A binder that settles on the side of a helical protein has two kinds of chemistry to satisfy at once. It must cover exposed nonpolar side chains, and it must accommodate the charged and polar groups among them, which give up their water only at a cost. The target here was bacteriohemerythrin, a bacterial protein, and the binder was a nanobody of 114 residues.

Target sequence: MEKINWTDKFNIGHPEIDRQHRQLIEMLNRLTGTPDVTTSSETVSDILHNMTQYAQIHFRTEENLLKTVEYPDLKAHKKEHLAYRKKIVDLCKHTMLGFHDVPEELLRYLHDWWSDHILVEDMKYRDFLQS

Starting nanobody: QVQLVETGGGLVQPGGSLRLSCTASGFTFDVLFMTWYRQAPGKQRELVAVIFVDVDETNYTDSVRGRFTISRDNTKNMVYLQMNSLKPEDTAVYYCNVGFTSSWGQGTQVTVSS

Computed backbone of the complex, before any changes:
Amino acid sequence: MEKINWTDKFNIGHPEIDRQHRQLIEMLNRLTGTPDVTTSSETVSDILHNMTQYAQIHFRTEENLLKTVEYPDLKAHKKEHLAYRKKIVDLCKHTMLGFHDVPEELLRYLHDWWSDHILVEDMKYRDFLQS
Amino acid sequence: QVQLVETGGGLVQPGGSLRLSCTASGFTFDVLFMTWYRQAPGKQRELVAVIFVDVDETNYTDSVRGRFTISRDNTKNMVYLQMNSLKPEDTAVYYCNVGFTSSWGQGTQVTVSS
């Protein structure tokens, strides 16, 4: 999988959100940049654990911001975050082999979802915050 | 560090029941799911049951569906496995886990003697 190169187009313009997005992309790049992502190494499991835990913090921070500023599409944005969690669960149900076999489909989903979510869905509220 | 302590195992006759408990600590965020695994001698650790936290869903490996029930106590970082209608093939060391953590407890031995 190709690394996601951080550029200015990822920036929402909110210091805490931008920091959190950068950290998530960094974790994802370390996870997908590992030469053998299907290994049973503690490094791969630890990165995945940290990334999924940090996603919860990020979603909470983002949803609280959007609630505070009364973002009109907050409900739809929350549904995107819920769909992410449900898809992770679905992938785990079909391919859960413990920490020894990280499914390639899960890694592809994480890569595509985070890139698309930041560059497409989060940019919708960036425009609202700038108005 | 995530820390996991499993209890409640023991020796039981076929058709009997046991209730396993797991205390999980050392994490600061809600986890996506909590799991029970088991490992029989000479075999790899296999998934038994999972409870998905925010969506209030459970799932089970086919060999235990209808016999085992996973549940959790939201206020105490505890997960449980009620095991009914036990069979000799359920004999294993049972482990709990949270999310994708690579940390494991010592497990609790369940032995179903025929």
């Amino acid at each position: 999988m190709e690394k996601i190169n951080w550029t200015d187009k990822f920036n929402i313009g909110h210091p805490e959100i931008d920091r959190q997005h950068r950290q998530l992309i960094e974790m994802l790049n370390r996870l997908t940049g590992t030469p053998d992502v299907t290994t049973s190494s503690e490094t791969v499991s630890d990165i995945l654990h940290n990334m999924t835990q940090y996603a919860q913090i990020h979603f909470r921070t983002e949803e609280n911001l959007l609630k505070t500023v009364e973002y009109p599409d907050l409900k739809a944005h929350k549904k995107e975050h819920l769909a992410y969690r449900k898809k992770i669960v679905d992938l785990c149900k079909h391919t859960m082999l413990g920490f020894h076999d990280v499914p390639e489909e899960l890694l592809r989903y994480l890569h595509d979802w985070w890139s698309d979510h930041i560059l497409v869905e989060d940019m919708k509220y960036r425009d609202f915050l700038q108005s | 560090q995530v820390q996991l302590v499993e209890t409640g195992g023991g020796l039981v006759q076929p058709g009997g029941s046991l209730r396993l408990s797991c205390t999980a600590s050392g994490f600061t965020f809600d986890v996506l799911f909590m799991t029970w695994y088991r490992q029989a001698p000479g075999k790899q650790r296999e998934l038994v049951a999972v409870i998905f936290v925010d969506v209030d869903e459970t799932n089970y490996t086919d060999s235990v569906r209808g016999r085992f029930t996973i549940s959790r106590d939201n206020t105490k970082n505890m997960v449980y496995l009620q095991m009914n209608s036990l069979k000799p093939e359920d004999t294993a060391v049972y482990y709990c886990n949270v999310g994708f953590t690579s940390s494991w407890g010592q497990g609790t031995q369940v032995t179903v003697s025929s």

All structures and binding outcomes came from computed models of the complex, and none was measured. Residues are numbered sequentially along each chain, without an antibody numbering scheme.

In the starting model, the nanobody's three binding loops spread across a mostly helical surface. CDR1 placed F29 against target Q53 and I57, L32 against T52 and R85, and F33 against C92 and M96. CDR2 laid F52 over target V89 and K93, while its D54 formed a salt bridge with R85. CDR3 set F100 among target L48, H49, T52 and C92. This design was the first incumbent. Each mutant carried substitutions in the nanobody alone and replaced the incumbent only if predicted to bind better.

With D30Q and V31T in CDR1, binding was likely to be comparable to the incumbent's. D30 had only grazed target Q53, Q56 and R60, and V31 had grazed Q53 and R85. Both new residues stayed in light contact with Q53, and Q30 with Q56 as well. Exchanging such peripheral side chains apparently mattered little.

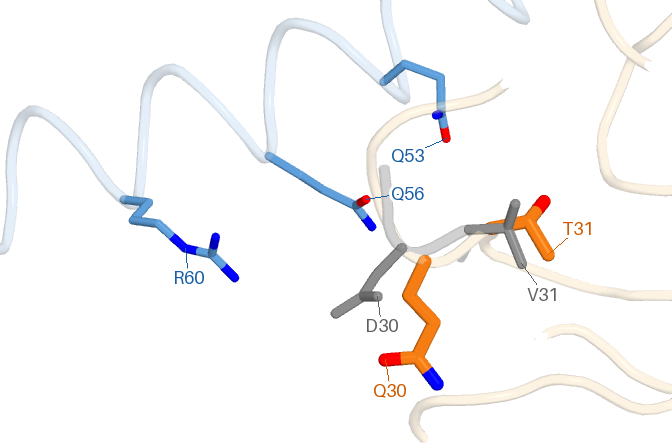
D30Q and V31T beside target Q53, Q56 and R60, with old side chains in gray, new ones in orange and target residues in blue. Dashes in these pictures mark polar contacts in a single prediction; the text goes by what most predictions agree on, which may be fewer bonds.

The next mutant combined T101E and S102R in CDR3, and the prediction was reduced binding. T101 had rested on target H49, while S102 lay against E42 and hydrogen-bonded to D46. The mutant could not be placed reliably, so its contacts were unknown. A glutamate may have been repelled by this acidic patch, or an arginine may have been too large for the serine's place.

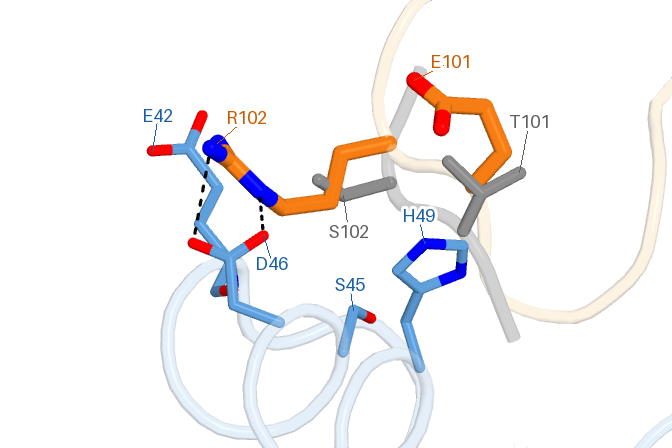
T101E and S102R with target E42, S45, D46 and H49.

For the F52I and F100W mutant, the expected binding was weaker than the incumbent's. No dependable arrangement of the complex emerged. Isoleucine removed the flat ring that had covered target V89 and K93, and tryptophan enlarged the ring lodged among L48, H49, T52 and C92. Either could have spoiled the fit, since equally hydrophobic side chains need not be interchangeable in shape.

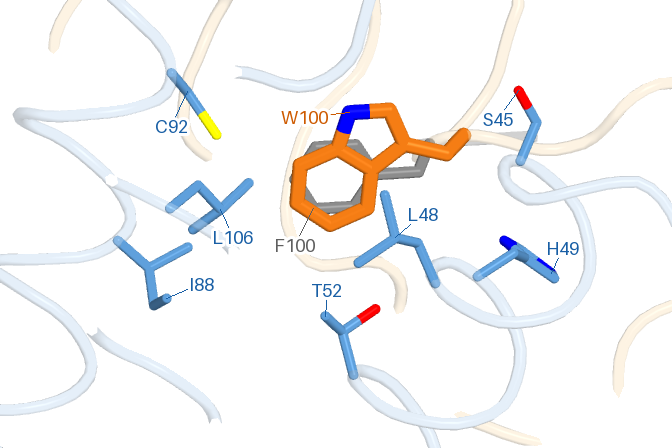
F100W among target S45, L48, H49, T52, I88, C92 and L106.

Predicted binding after L32Y and F52Y was worse than that of the incumbent. Again the model found no convincing placement. L32 had fitted against target T52 and R85, where a rigid ring might be crowded. At position 52, the added hydroxyl would have needed water or a partner near target V89 and K93.

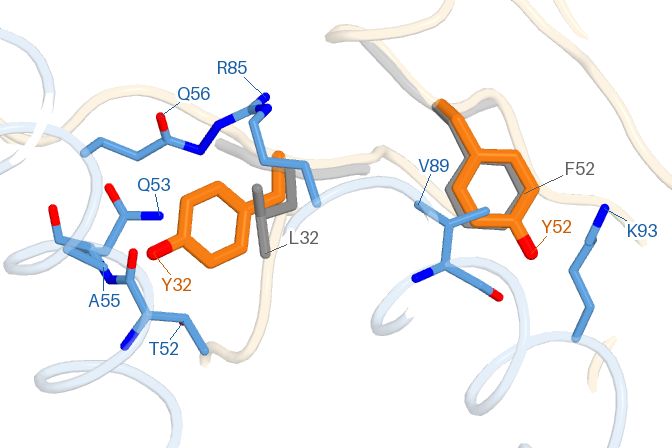
L32Y and F52Y, laid onto the earlier design's pose, with target T52, Q53, A55, Q56, R85, V89 and K93.

Introduced together, L32F and F33A produced a large loss in predicted binding. The mutant had no well-defined position on the target. It added bulk beside target T52 and R85 while removing the ring that had covered C92 and M96. Moving an aromatic group one residue along the loop evidently did not preserve its function, although the two effects could not be separated.

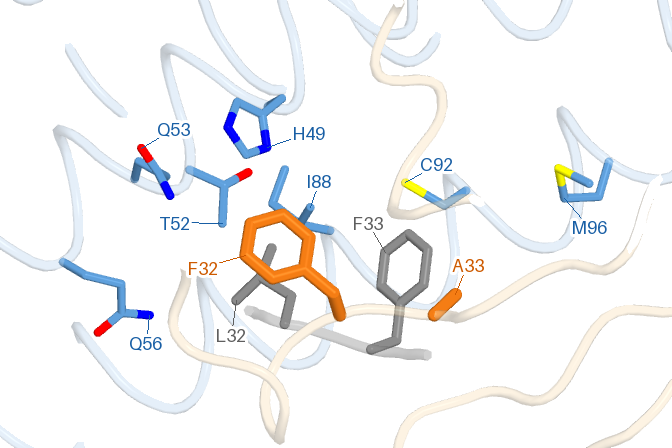
L32F and F33A with target H49, T52, Q53, Q56, I88, C92 and M96.

In the T28L and T101R mutant, the modelled association was stronger than in the incumbent. Position 28 made no persistent contact as either residue. R101 kept the contact with target H49 and added a backbone hydrogen bond to it. Its positive charge may also have suited nearby target D46, though no salt bridge appeared and the substitution was never tested alone. Both substitutions were carried forward.

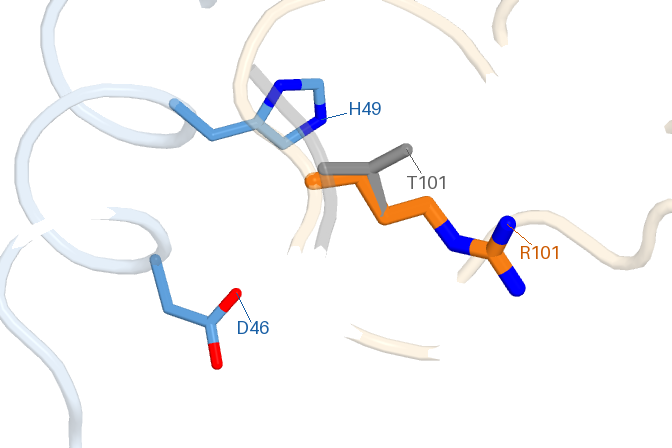
T101R beside target D46 and H49.

With D54E and F100I, binding was likely to be poorer than the new incumbent's. This mutant yielded no trustworthy complex. Glutamate kept the charge that paired with target R85 but set it one methylene farther out. Isoleucine replaced a ring that now contacted target L48, H49, C92 and L106. A displaced charge and an underfilled hollow were both plausible causes.

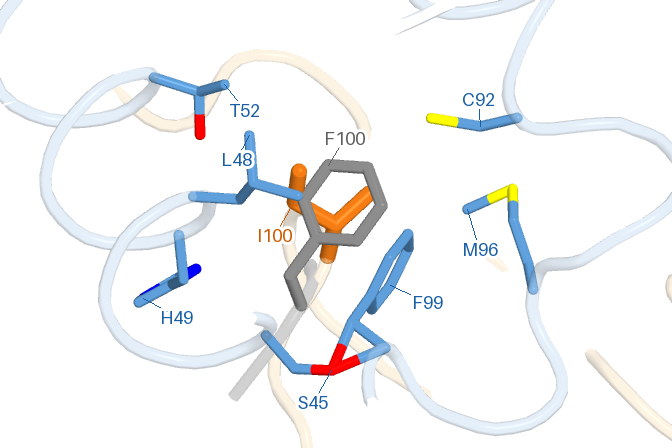
F100I with target S45, L48, H49, T52, C92, M96 and F99.

V31S and V53T were examined next, and the prediction was essentially unchanged binding. Where valine had brushed target Q53, S31 hydrogen-bonded to it through both side chain and backbone, and nanobody D30 gained a backbone bond to target Q56. Position 53 of the nanobody still had no lasting contact. The new bonds may merely have replaced bonds to water, and the incumbent stayed.

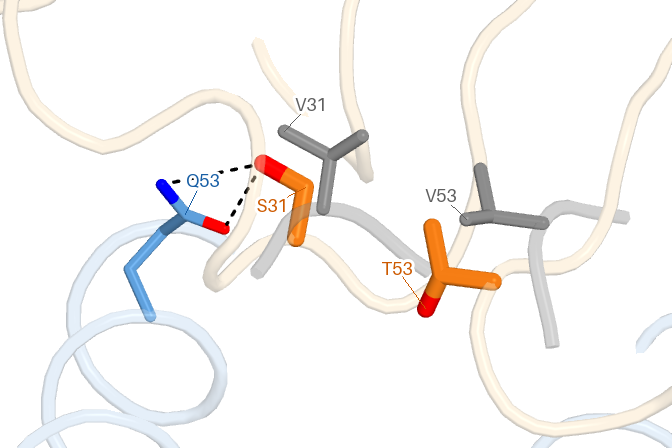
V31S and V53T with target Q53.

For the T35W and V98S mutant, the expected binding was on par with the incumbent's. T35 had no regular contact in the incumbent, whereas W35 reached target M96 and F99. However, nanobody V50 lost its own contact with M96, so one interaction may simply have been traded for another. Position 98 skimmed target H49 as either residue. Neither substitution was kept.

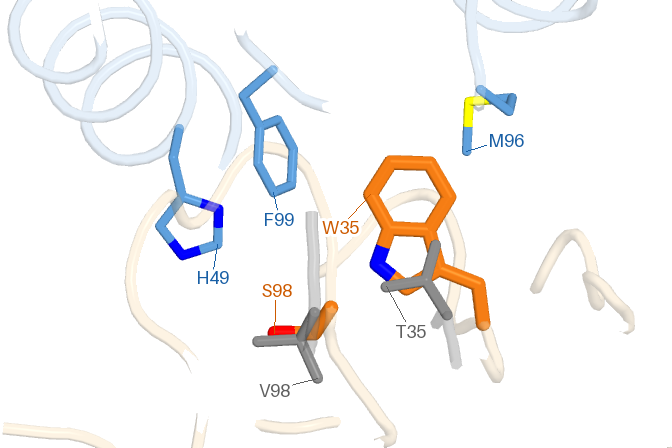
T35W and V98S with target H49, M96 and F99.

Predicted binding after F33P and R101Y was far worse than that of the incumbent. The model could not dock this mutant with any certainty. F33 had by now only slight contact with target C92, but proline also restricts the backbone and may have distorted CDR1. Tyrosine, meanwhile, replaced the flexible, charged residue at target H49. Both mutants lacking F33 had fared very poorly in the predictions, each with a second substitution present.

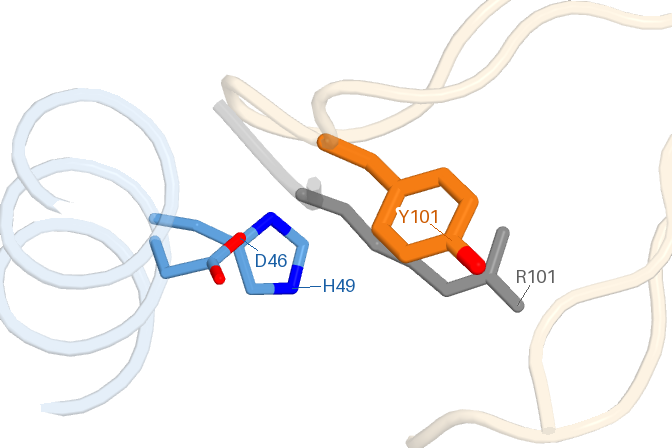
R101Y beside target D46 and H49.

Introduced into the incumbent, D30G and V53I produced a gain in predicted binding. D30, which in this incumbent lay against target Q56 and formed a salt bridge with R60, gave way to a glycine that lightly touched T52, Q53, Q56 and R85. I53 made no consistent contact. Elsewhere, nanobody F27 gained contact with target I57 and F29 with Q56, while R101 lost its backbone bond to H49. Glycine may have let CDR1 settle more closely, something glutamine could not offer, although a contribution from I53 remained possible. This mutant became the incumbent.

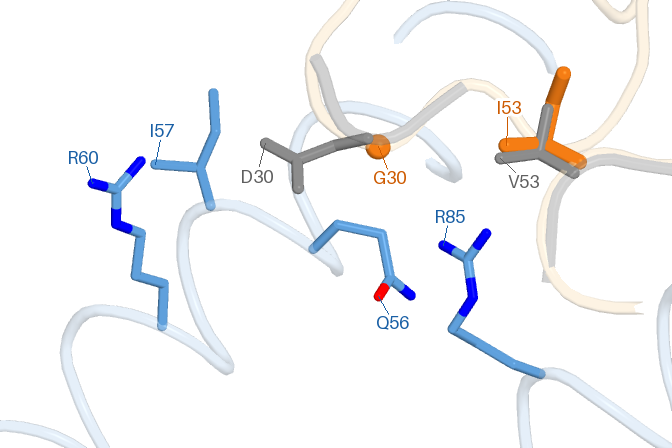
D30G and V53I with target Q56, I57, R60 and R85.

In the F29M and S102D mutant, the modelled association was weaker than in the incumbent. M29 kept the backbone bond to target Q53 and the contact with I57, but lost the ring's contacts with Q56 and R60. D102 left target E42 and D46 and hydrogen-bonded to S41, as might follow from repulsion between carboxylates. The loosening spread: nanobody F27 came away from target I57, L32 came away from R85, and F100 lost its backbone bond to H49.

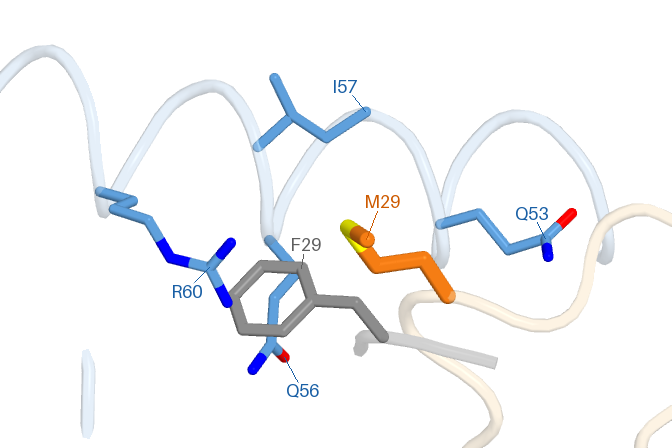
F29M with target Q53, Q56, I57 and R60.

With F100Y and S102A, binding was likely to match the incumbent's. Y100 preserved the backbone bonds to target S45 and H49 and the packing with L48, H49 and C92, exchanging contact with L106 for S45. A102 lost the side-chain hydrogen bond to target D46 but kept the backbone bond and the contact with E42. A small, uncharged residue therefore seemed to matter more here than the hydroxyl. The incumbent was retained.

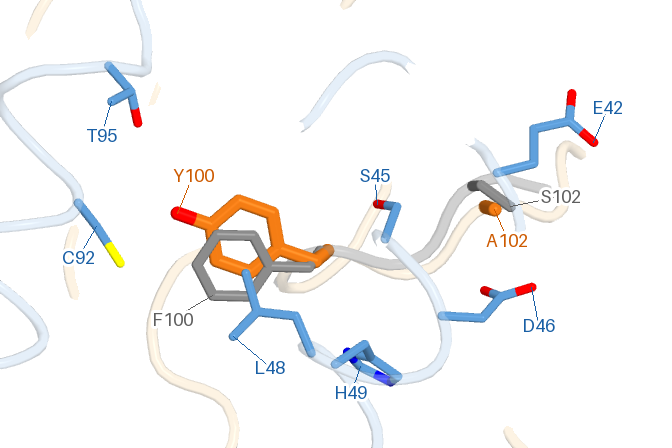
F100Y and S102A with target E42, S45, D46, L48, H49, C92 and T95.

D56G and E57D were then made in CDR2, and the prediction was greatly enhanced binding. Position 56 had no stable contact before or after. E57 had formed a salt bridge with target K93, and the shorter D57 kept that bridge while also packing against the lysine. Glycine may have helped the loop turn into this closer arrangement, but so small a change in contacts did not fully explain the size of the gain. Both substitutions passed into the incumbent.

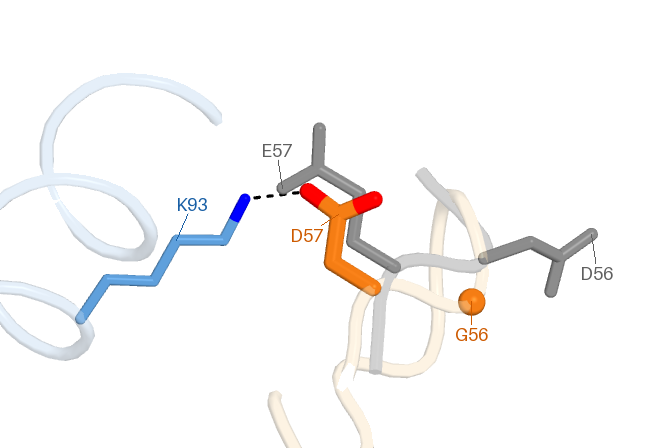
D56G and E57D with target K93.

For the D57G and F100Y mutant, the expected binding was weaker than the incumbent's. G57 lost both the salt bridge and the packing with target K93. Y100 kept the ring's contacts and added a backbone bond to target S45. Nanobody G30 and V31 lost their backbone bonds to target R85, L32 shifted from T52 to Q56, and V55 gained contact with R85 and K86. Because F100Y had been tolerated earlier, albeit in another background, loss of the aspartate was the likelier cause.

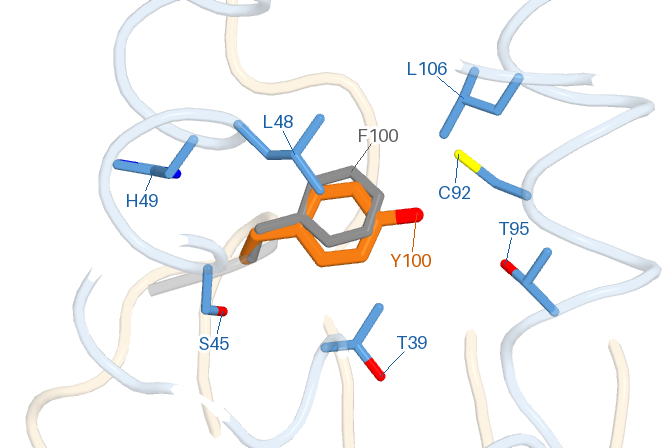
F100Y with target T39, S45, L48, H49, C92, T95 and L106.

The best design overall thus carried T28L, D30G, V53I, D56G, E57D and T101R. Its interface was modelled with confidence, and it was predicted to bind far better than the starting nanobody.

Final nanobody: QVQLVETGGGLVQPGGSLRLSCTASGFLFGVLFMTWYRQAPGKQRELVAVIFIDVGDTNYTDSVRGRFTISRDNTKNMVYLQMNSLKPEDTAVYYCNVGFRSSWGQGTQVTVSS

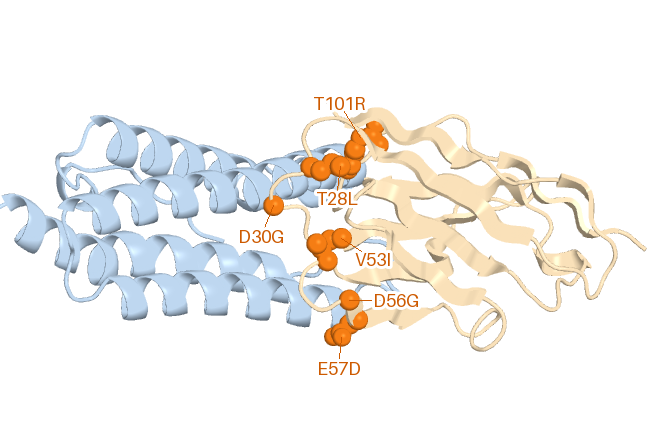
The whole final complex, with the target in pale blue, the nanobody in pale orange and side chains that differ from the start as orange spheres.

For this target, the predictions favored well-fitted nonpolar side chains supported by specific charge pairs. In CDR1, F27 and F29 covered the region around target I57, and L32 met T52, R85 and I88. Nanobody F33, L47, V50 and F52 gathered around target M96, with F52 extending over V89, C92 and K93. Position 100 suited phenylalanine, or apparently tyrosine, against target L48, H49 and C92. Aspartates at nanobody positions 54 and 57 paired with target R85 and K93. Glycines at 30 and 56 accompanied predicted gains, and the backbone at 30 and 31 bonded to target R85. Near target H49, E42 and D46, the models favored arginine at 101 and a small neutral residue at 102.

Since every mutant paired two substitutions, the cautions were provisional. The predictions argued against aromatic rings at 32, replacing F29, F33 or F52, isoleucine or tryptophan at 100, glutamate or tyrosine at 101, charged residues at 102, lengthening D54 and removing the acid at 57. Extra hydrogen bonds at the rim brought no predicted advantage.